Side-chain swaps in an antibody Fv against ParE

An arginine on a loop of ParE, a plasmid stabilization system protein from Parapedobacter, is the landmark of this site. It sits next to a tyrosine, on a surface whose helices carry several more arginines and lysines.

The target sequence: MSLEIHYTPKAKKSLQFLHAFITEKFGKRPADKFIREAEKTILLLKEQPYLFKKSELGEHIRLGLISRYTSFLYEVTNTRIILHFFWDNRQEPFYD

The starting Fv: VH: EVQLVESGGGLVQPKGSLKLSCAASGFTFSDFPMNWVRQAPGKGLEWVARIEPKFENYVTYYADSVKDRFTISRDDSQSMLYLQMNNLKTEDTAMYYCVRDYDSYWGQGTSVTVSS VL: DIQMTQSPASLSASVGETVTITCRASGNIDEDLAWFQQKQGKSPQLLVYNAYSLTDGVPSRFSGSGSGTQYSLKINSLQPEDFGSYYCQHDDPERWTFGGGTKLEIK

Co-folded model of the target and the binder:
Amino acid sequence: MSLEIHYTPKAKKSLQFLHAFITEKFGKRPADKFIREAEKTILLLKEQPYLFKKSELGEHIRLGLISRYTSFLYEVTNTRIILHFFWDNRQEPFYD
Amino acid sequence: EVQLVESGGGLVQPKGSLKLSCAASGFTFSDFPMNWVRQAPGKGLEWVARIEPKFENYVTYYADSVKDRFTISRDDSQSMLYLQMNNLKTEDTAMYYCVRDYDSYWGQGTSVTVSS
Amino acid sequence: DIQMTQSPASLSASVGETVTITCRASGNIDEDLAWFQQKQGKSPQLLVYNAYSLTDGVPSRFSGSGSGTQYSLKINSLQPEDFGSYYCQHDDPERWTFGGGTKLEIK
């Protein structure tokens, strides 16, 4: 039984930002590869929602891996897989 | 514009040593993995070695054919990639290319001939 | 370690013909495959990455396809500038593996 995939506004923005960041810093080839790998991972997640381990960031938050550089946070509800945020470990830290 | 310029090739006798250099410009060299790829005259491409950027702690990888004889290294402050080649064999005769990963940008190559 | 088997080793064709070059991996490489063109006396140039994506500036007569262990480069309506050598490459962070190459010659 497949759960519905839901992207939060922050997840959508971070995904767009990552593609632009990777393109600018490392080139279009790795940026396009990131999108392809993300799509494959999310499809796999529909079949295996608990594939990735729980995150230390919250009781219901899980840490998903797309590649050696890119990760995302998500949670599983009774009806949805909620994608919260994507990042690349090579980007500069964010500050408030 | 991105440029990769190899140098240091030449004629060397078997069991000799040679150090190749690759001068990089037009990009932030320290952010990119770097490779050496070689091509023997009239033959195909053969990957030789790779060195990761600082983010990956400069981890190195080698083809089995050159392991323990060749050493890849980099100097990020000078934007230079190196290949130290020791105990050279005639089968090491090739054009040697400096190659930037993620997008596979290639230099023009430097020729190495190992002949007695 | 993944082995890449490229065929044919050589190919003769006329301008205007369509050709296909194939590359087989010894195990699933999950579309981490590139195609390079090398004109005589020049360094290789990236044509296709991620199995399907054309490098900027590459003519649309080039196309990549495949999945799993089987991949192809197709060149429609050959032009004089397309003759040269072609290589597939498995793009792995720990080891690059090239196919043996295909020399494309004018008939």

Residues are numbered sequentially along each chain, not by an antibody convention. Every structure and binding outcome here came from a predictive model, and none was measured. Each candidate was compared with its parent, the best design up to that point.

The first candidate changed light-chain framework tyrosine 49 to lysine, and predicted affinity decreased sharply. The tyrosine had rested against target Arg29 and Asp32, hydrogen bonding to the latter. The variant could not be placed reliably, so repulsion between the lysine and this basic helix is only a plausible explanation.

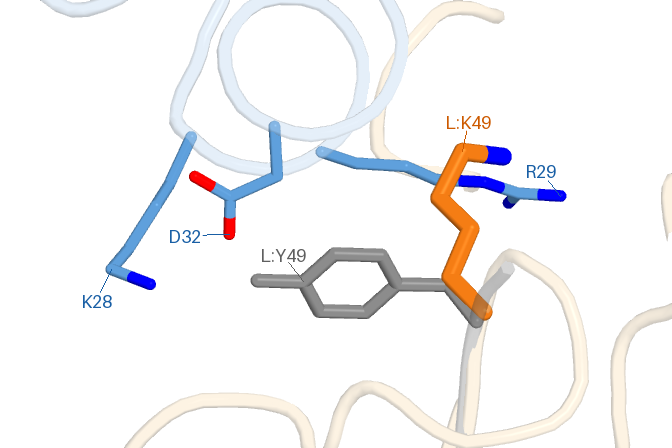
Light-chain tyrosine 49 (gray, the old side chain) to lysine (orange, the new), overlaid on the parent's pose beside target Lys28, Arg29 and Asp32 (blue). Each close-up shows one of several predicted models, with close polar atoms joined by dashes; the description keeps to bonds found in a majority of the models.

Swapping heavy-chain glutamate 56 to methionine, in CDR-H2, was predicted to be tolerated, with no real gain, and the parent stayed. A salt bridge to target Arg68 gave way to glancing contact with Arg68 and Tyr69, suggesting that this bridge had offered little net benefit.

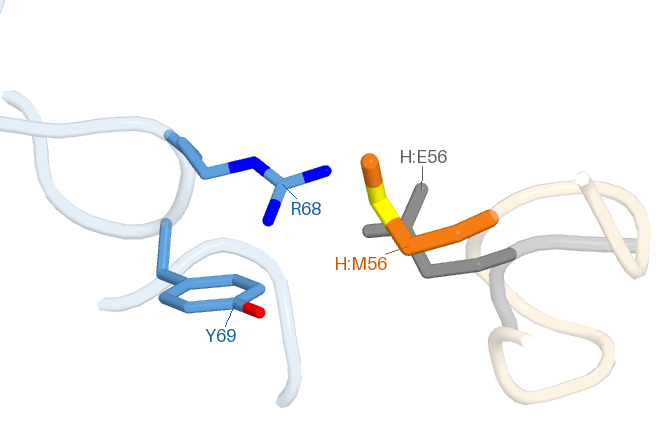
Heavy-chain glutamate 56 to methionine, with target Arg68 and Tyr69.

With heavy-chain glutamate 56 changed to aspartate, computed binding went up. The shorter acid kept the bridge to target Arg68 while also packing against Tyr69 and hydrogen bonding to it. Removing a methylene apparently placed the carboxylate where it could serve both neighbors. This became the parent.

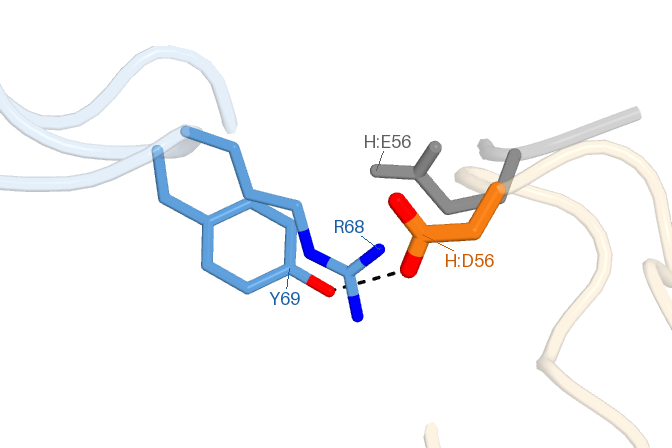
Heavy-chain glutamate 56 to aspartate, with target Arg68 and Tyr69.

Light-chain tyrosine 49 to phenylalanine was computed to be unfavorable. The ring lay against target Lys28, Arg29 and Asp32, but the parent's hydrogen bonds to Lys28 and Asp32 were gone. This charged patch may prefer a ring with some polarity, although heavy-chain Asp56 also lost its bridge to target Arg68.

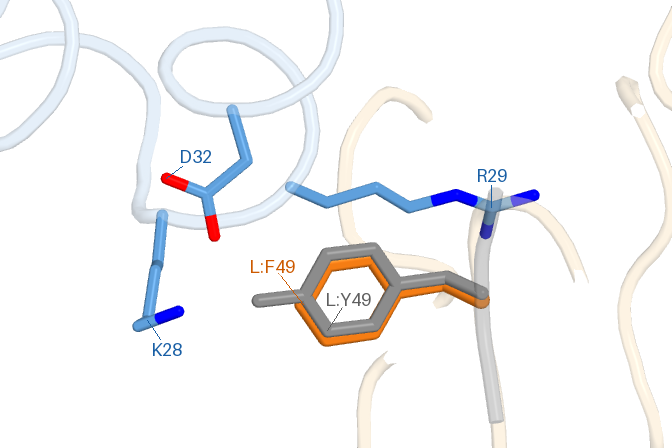
Light-chain tyrosine 49 to phenylalanine, with target Lys28, Arg29 and Asp32.

Changing heavy-chain phenylalanine 55 to proline, in CDR-H2, decreased predicted affinity. The phenyl ring had nestled against target loop residues Tyr69, Asn89 and Arg90, whereas proline made no lasting contact. It was probably too small to cover that surface, and may also have constrained the antibody loop.

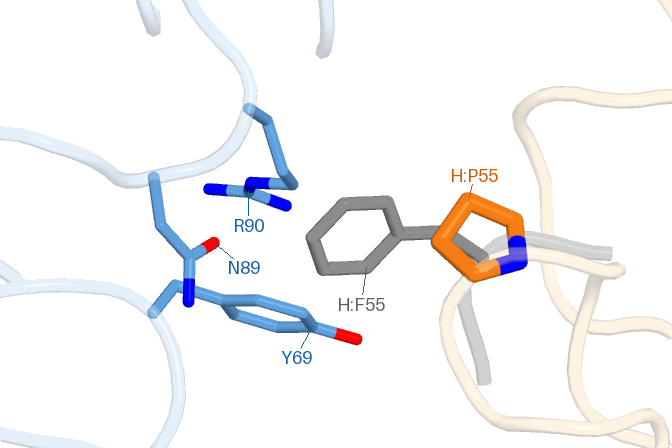
Heavy-chain phenylalanine 55 to proline, with target Tyr69, Asn89 and Arg90.

The next candidate combined heavy-chain glutamate 52 to tryptophan (CDR-H2), light-chain glutamate 31 to leucine (CDR-L1) and light-chain aspartate 91 to tyrosine (CDR-L3), and was expected to be a weaker binder. Each swap traded salt bridges for packing. Tryptophan lay against target Arg68 and Tyr69 instead of pairing with Arg68, leucine touched Arg36 where glutamate had bridged Arg36 and Lys40, and tyrosine leaned on Arg29, the aspartate's former partner. Shedding so much negative charge against a basic site was plausibly costly, but no single swap can be blamed.

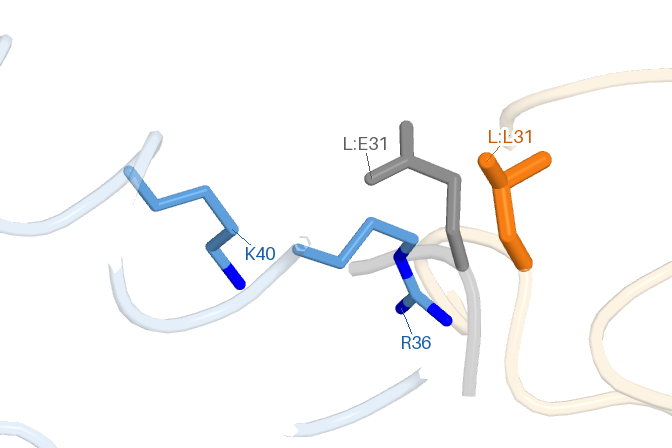
Light-chain glutamate 31 to leucine, with target Arg36 and Lys40.

Heavy-chain glutamate 52 to tryptophan then came with light-chain tyrosine 49 to histidine and light-chain proline 93 to glutamate, and predicted affinity increased. Tryptophan again covered target Arg68 and Tyr69. Histidine sat against target Lys28 and Arg29 without the tyrosine's hydrogen bonds. In CDR-L3, where proline had only grazed target Arg68, glutamate bridged both Arg68 and Lys33, despite the like charge of nearby Glu37. Light-chain Asp91 meanwhile lost its bridge to target Arg29. The new ion pairs are an attractive explanation, but the gain belongs to the three swaps together, and all were carried forward.

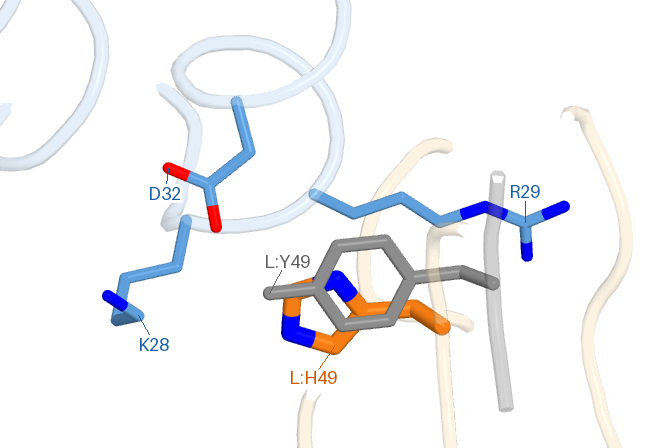
Light-chain tyrosine 49 to histidine, with target Lys28, Arg29 and Asp32.

On this parent, light-chain aspartate 91 to tyrosine alone was predicted to be damaging. The aspartate had only brushed target Arg29 and Lys33, and tyrosine packed against Arg29. However, heavy-chain Trp52 came away from target Arg68 and Tyr69, and light-chain Glu31 stopped packing on target Arg36. The added bulk may have disturbed the wider fit.

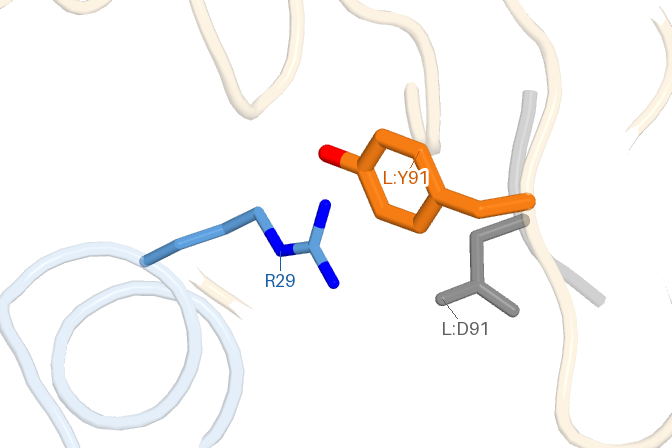
Light-chain aspartate 91 to tyrosine, with target Arg29.

Light-chain asparagine 50 to histidine, in CDR-L2, sent computed binding steeply down. Asparagine had touched target Asp32 and hydrogen bonded to both the Arg29 backbone and Arg36. Histidine engaged only Arg36, while light-chain Asp30, Glu31 and Asp32 each lost an interaction with that arginine. The ring seems to have disrupted a network that the small amide fitted.

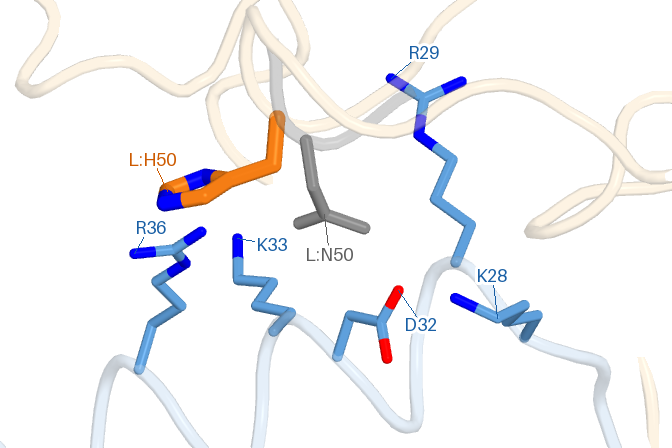
Light-chain asparagine 50 to histidine, with target Arg29, Asp32, Lys33 and Arg36.

Predicted affinity also decreased on changing light-chain aspartate 32 to threonine. This CDR-L1 acid had bridged target Lys33 and Arg36, about a helical turn apart, and threonine scarcely reached Arg36. A neutral hydroxyl was presumably a poor substitute for a carboxylate between two positive charges.

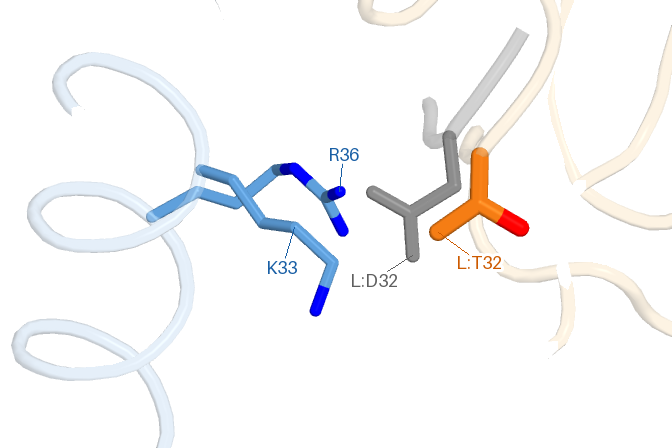
Light-chain aspartate 32 to threonine, with target Lys33 and Arg36.

Heavy-chain aspartate 31 to histidine (CDR-H1), heavy-chain arginine 100 to lysine (CDR-H3) and light-chain asparagine 50 to isoleucine were together computed to be unfavorable. Histidine gave up a bridge to target Lys25 and merely skimmed Phe26, while lysine lost the arginine's faint contact with Phe26. Isoleucine packed against target Asp32 and Arg36 without the amide's hydrogen bonds, and light-chain Asp32 again lost its bridge to Arg36. Any of these losses could have contributed.

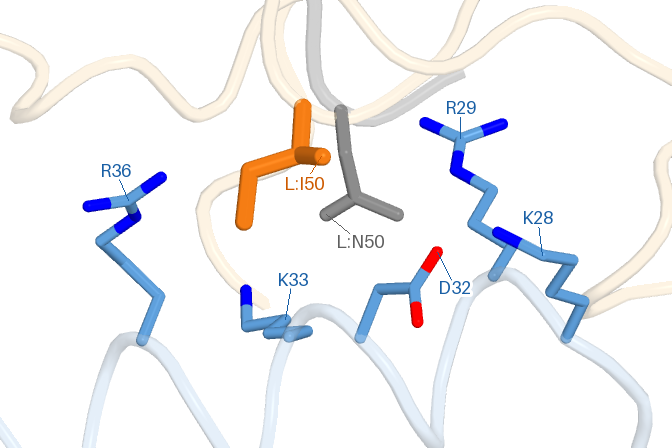
Light-chain asparagine 50 to isoleucine, with target Arg29, Asp32, Lys33 and Arg36.

Heavy-chain aspartate 31 to glutamate left computed binding essentially unchanged and was not kept. Both acids bridged target Lys25, whose flexible side chain could probably accommodate either length.

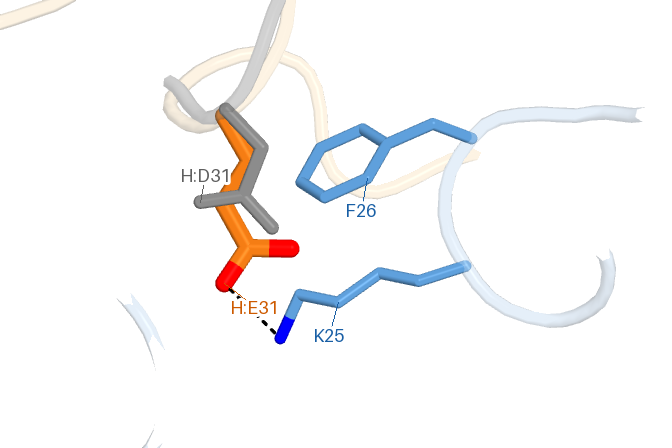
Heavy-chain aspartate 31 to glutamate, with target Lys25 and Phe26.

A candidate carrying heavy-chain aspartate 31 to arginine, heavy-chain aspartate 56 to alanine and light-chain alanine 34 to phenylalanine was expected to be a much weaker binder. No trustworthy complex emerged, so the reasons must be inferred from the parent. Arginine put positive charge where an acid had met target Lys25, alanine removed the group holding Arg68 and Tyr69, and phenylalanine added bulk at a CDR-L1 position just within reach of target Arg29.

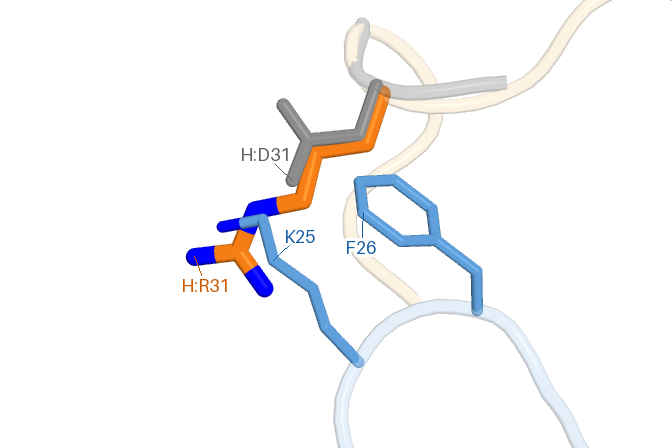
Heavy-chain aspartate 31 to arginine, overlaid on the parent's pose beside target Lys25 and Phe26.

Heavy-chain serine 104 to threonine, in CDR-H3, was predicted to be advantageous and gave the new parent. Both residues made only marginal contact with target Arg29, so their own contacts do not explain the gain. Elsewhere, heavy-chain Asp31 and Asp103 gained packing on target Phe26 and Lys28, respectively, while heavy-chain Trp52 left target Tyr69 and light-chain Glu93 lost its bridge to target Lys33. The extra methyl may have shifted how the loop sat.

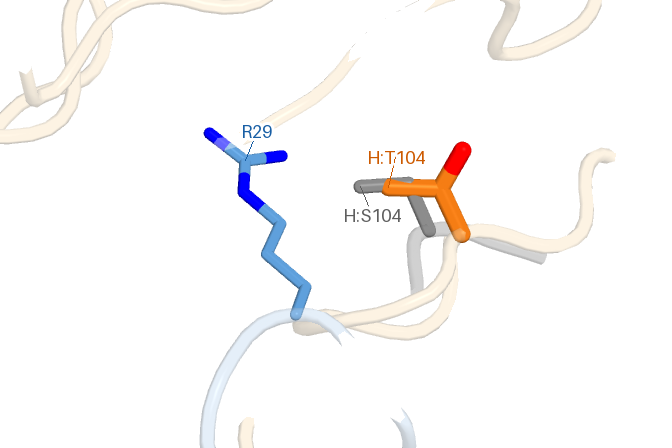
Heavy-chain serine 104 to threonine, with target Arg29.

Predicted affinity held level when heavy-chain phenylalanine 55 went to tyrosine, and the parent was retained. The ring kept its packing on target Tyr69, Asn89 and Arg90 and added a hydrogen bond to the Asn89 backbone. Taken with the proline result, this suggests that the aromatic surface was what mattered.

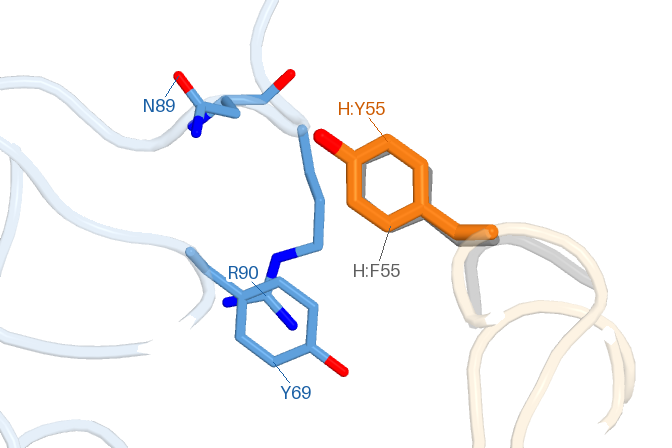
Heavy-chain phenylalanine 55 to tyrosine, with target Tyr69, Asn89 and Arg90.

Computed binding went down with heavy-chain tyrosine 102 to threonine. This CDR-H3 ring had covered target Phe26 and Pro30, a nonpolar patch among the charges. Threonine still touched Pro30 but exchanged the Phe26 packing for a backbone hydrogen bond, and heavy-chain Asp103 lost hold of target Lys28. The new bond apparently could not make up for the missing ring.

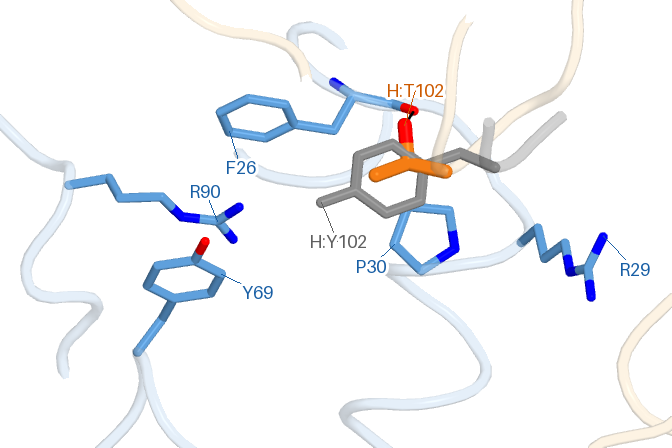
Heavy-chain tyrosine 102 to threonine, with target Phe26, Arg29, Pro30, Tyr69 and Arg90.

Light-chain serine 53 to arginine, in CDR-L2, was predicted to be neutral and was not adopted. Serine had hardly reached target Asp32, whereas arginine packed against it and formed a salt bridge. Light-chain Glu31 lost its bridge to target Lys40, which may have cancelled the benefit.

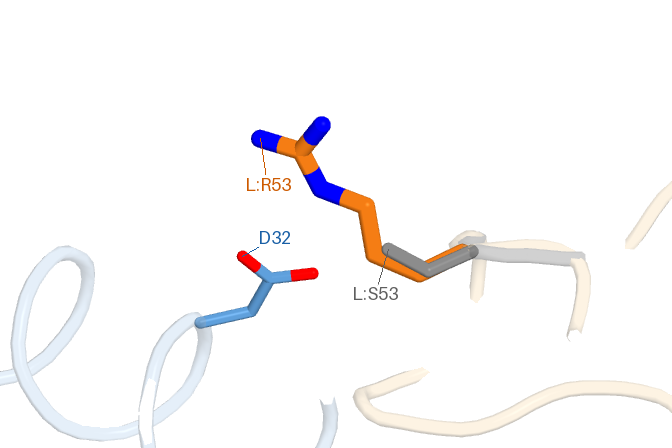
Light-chain serine 53 to arginine, with target Asp32.

The best design overall was therefore the candidate that introduced heavy-chain Thr104, which also carried heavy-chain Trp52 and Asp56 and light-chain His49 and Glu93. Its interface was modelled with confidence, and it was expected to be a far stronger binder than the starting Fv.

Its sequence: VH: EVQLVESGGGLVQPKGSLKLSCAASGFTFSDFPMNWVRQAPGKGLEWVARIWPKFDNYVTYYADSVKDRFTISRDDSQSMLYLQMNNLKTEDTAMYYCVRDYDTYWGQGTSVTVSS VL: DIQMTQSPASLSASVGETVTITCRASGNIDEDLAWFQQKQGKSPQLLVHNAYSLTDGVPSRFSGSGSGTQYSLKINSLQPEDFGSYYCQHDDEERWTFGGGTKLEIK

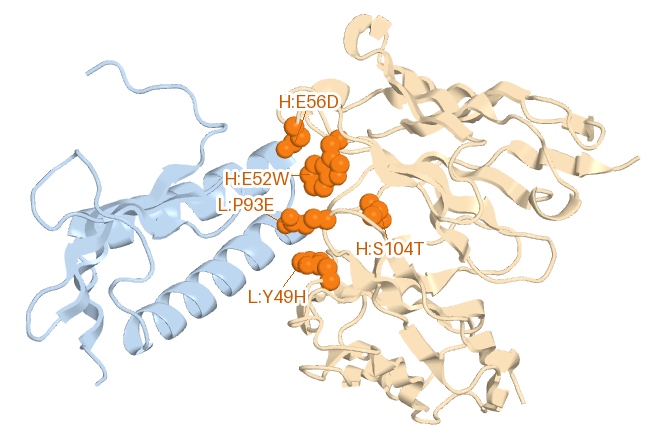
The final complex, with ParE in pale blue, the Fv in pale orange and the side chains that differ from the start as orange spheres.

Against this target, the predictions favor acids facing the basic side chains: light-chain Asp30, Glu31 and Asp32 along target Lys33, Arg36 and Lys40, either acid at heavy-chain 31 for target Lys25, and the shorter aspartate at heavy-chain 56 for target Arg68 and Tyr69. They favor aromatic rings at heavy-chain 55, against target Tyr69, Asn89 and Arg90, and at heavy-chain 102, over target Phe26 and Pro30. They also prefer a small hydrogen-bonding amide at light-chain 50 and threonine at heavy-chain 104. Heavy-chain Trp52 with light-chain His49 and Glu93 is supported only as a set.

The same predictions argue against lysine or a wholly nonpolar ring at light-chain 49, added bulk at light-chain 50 or 91, shrinking the aromatics at heavy-chain 55 and 102, and removing an acid that bridges two basic residues. An extra salt bridge or hydrogen bond did not by itself ensure higher computed affinity, so each swap is best judged by its effect on the whole interface.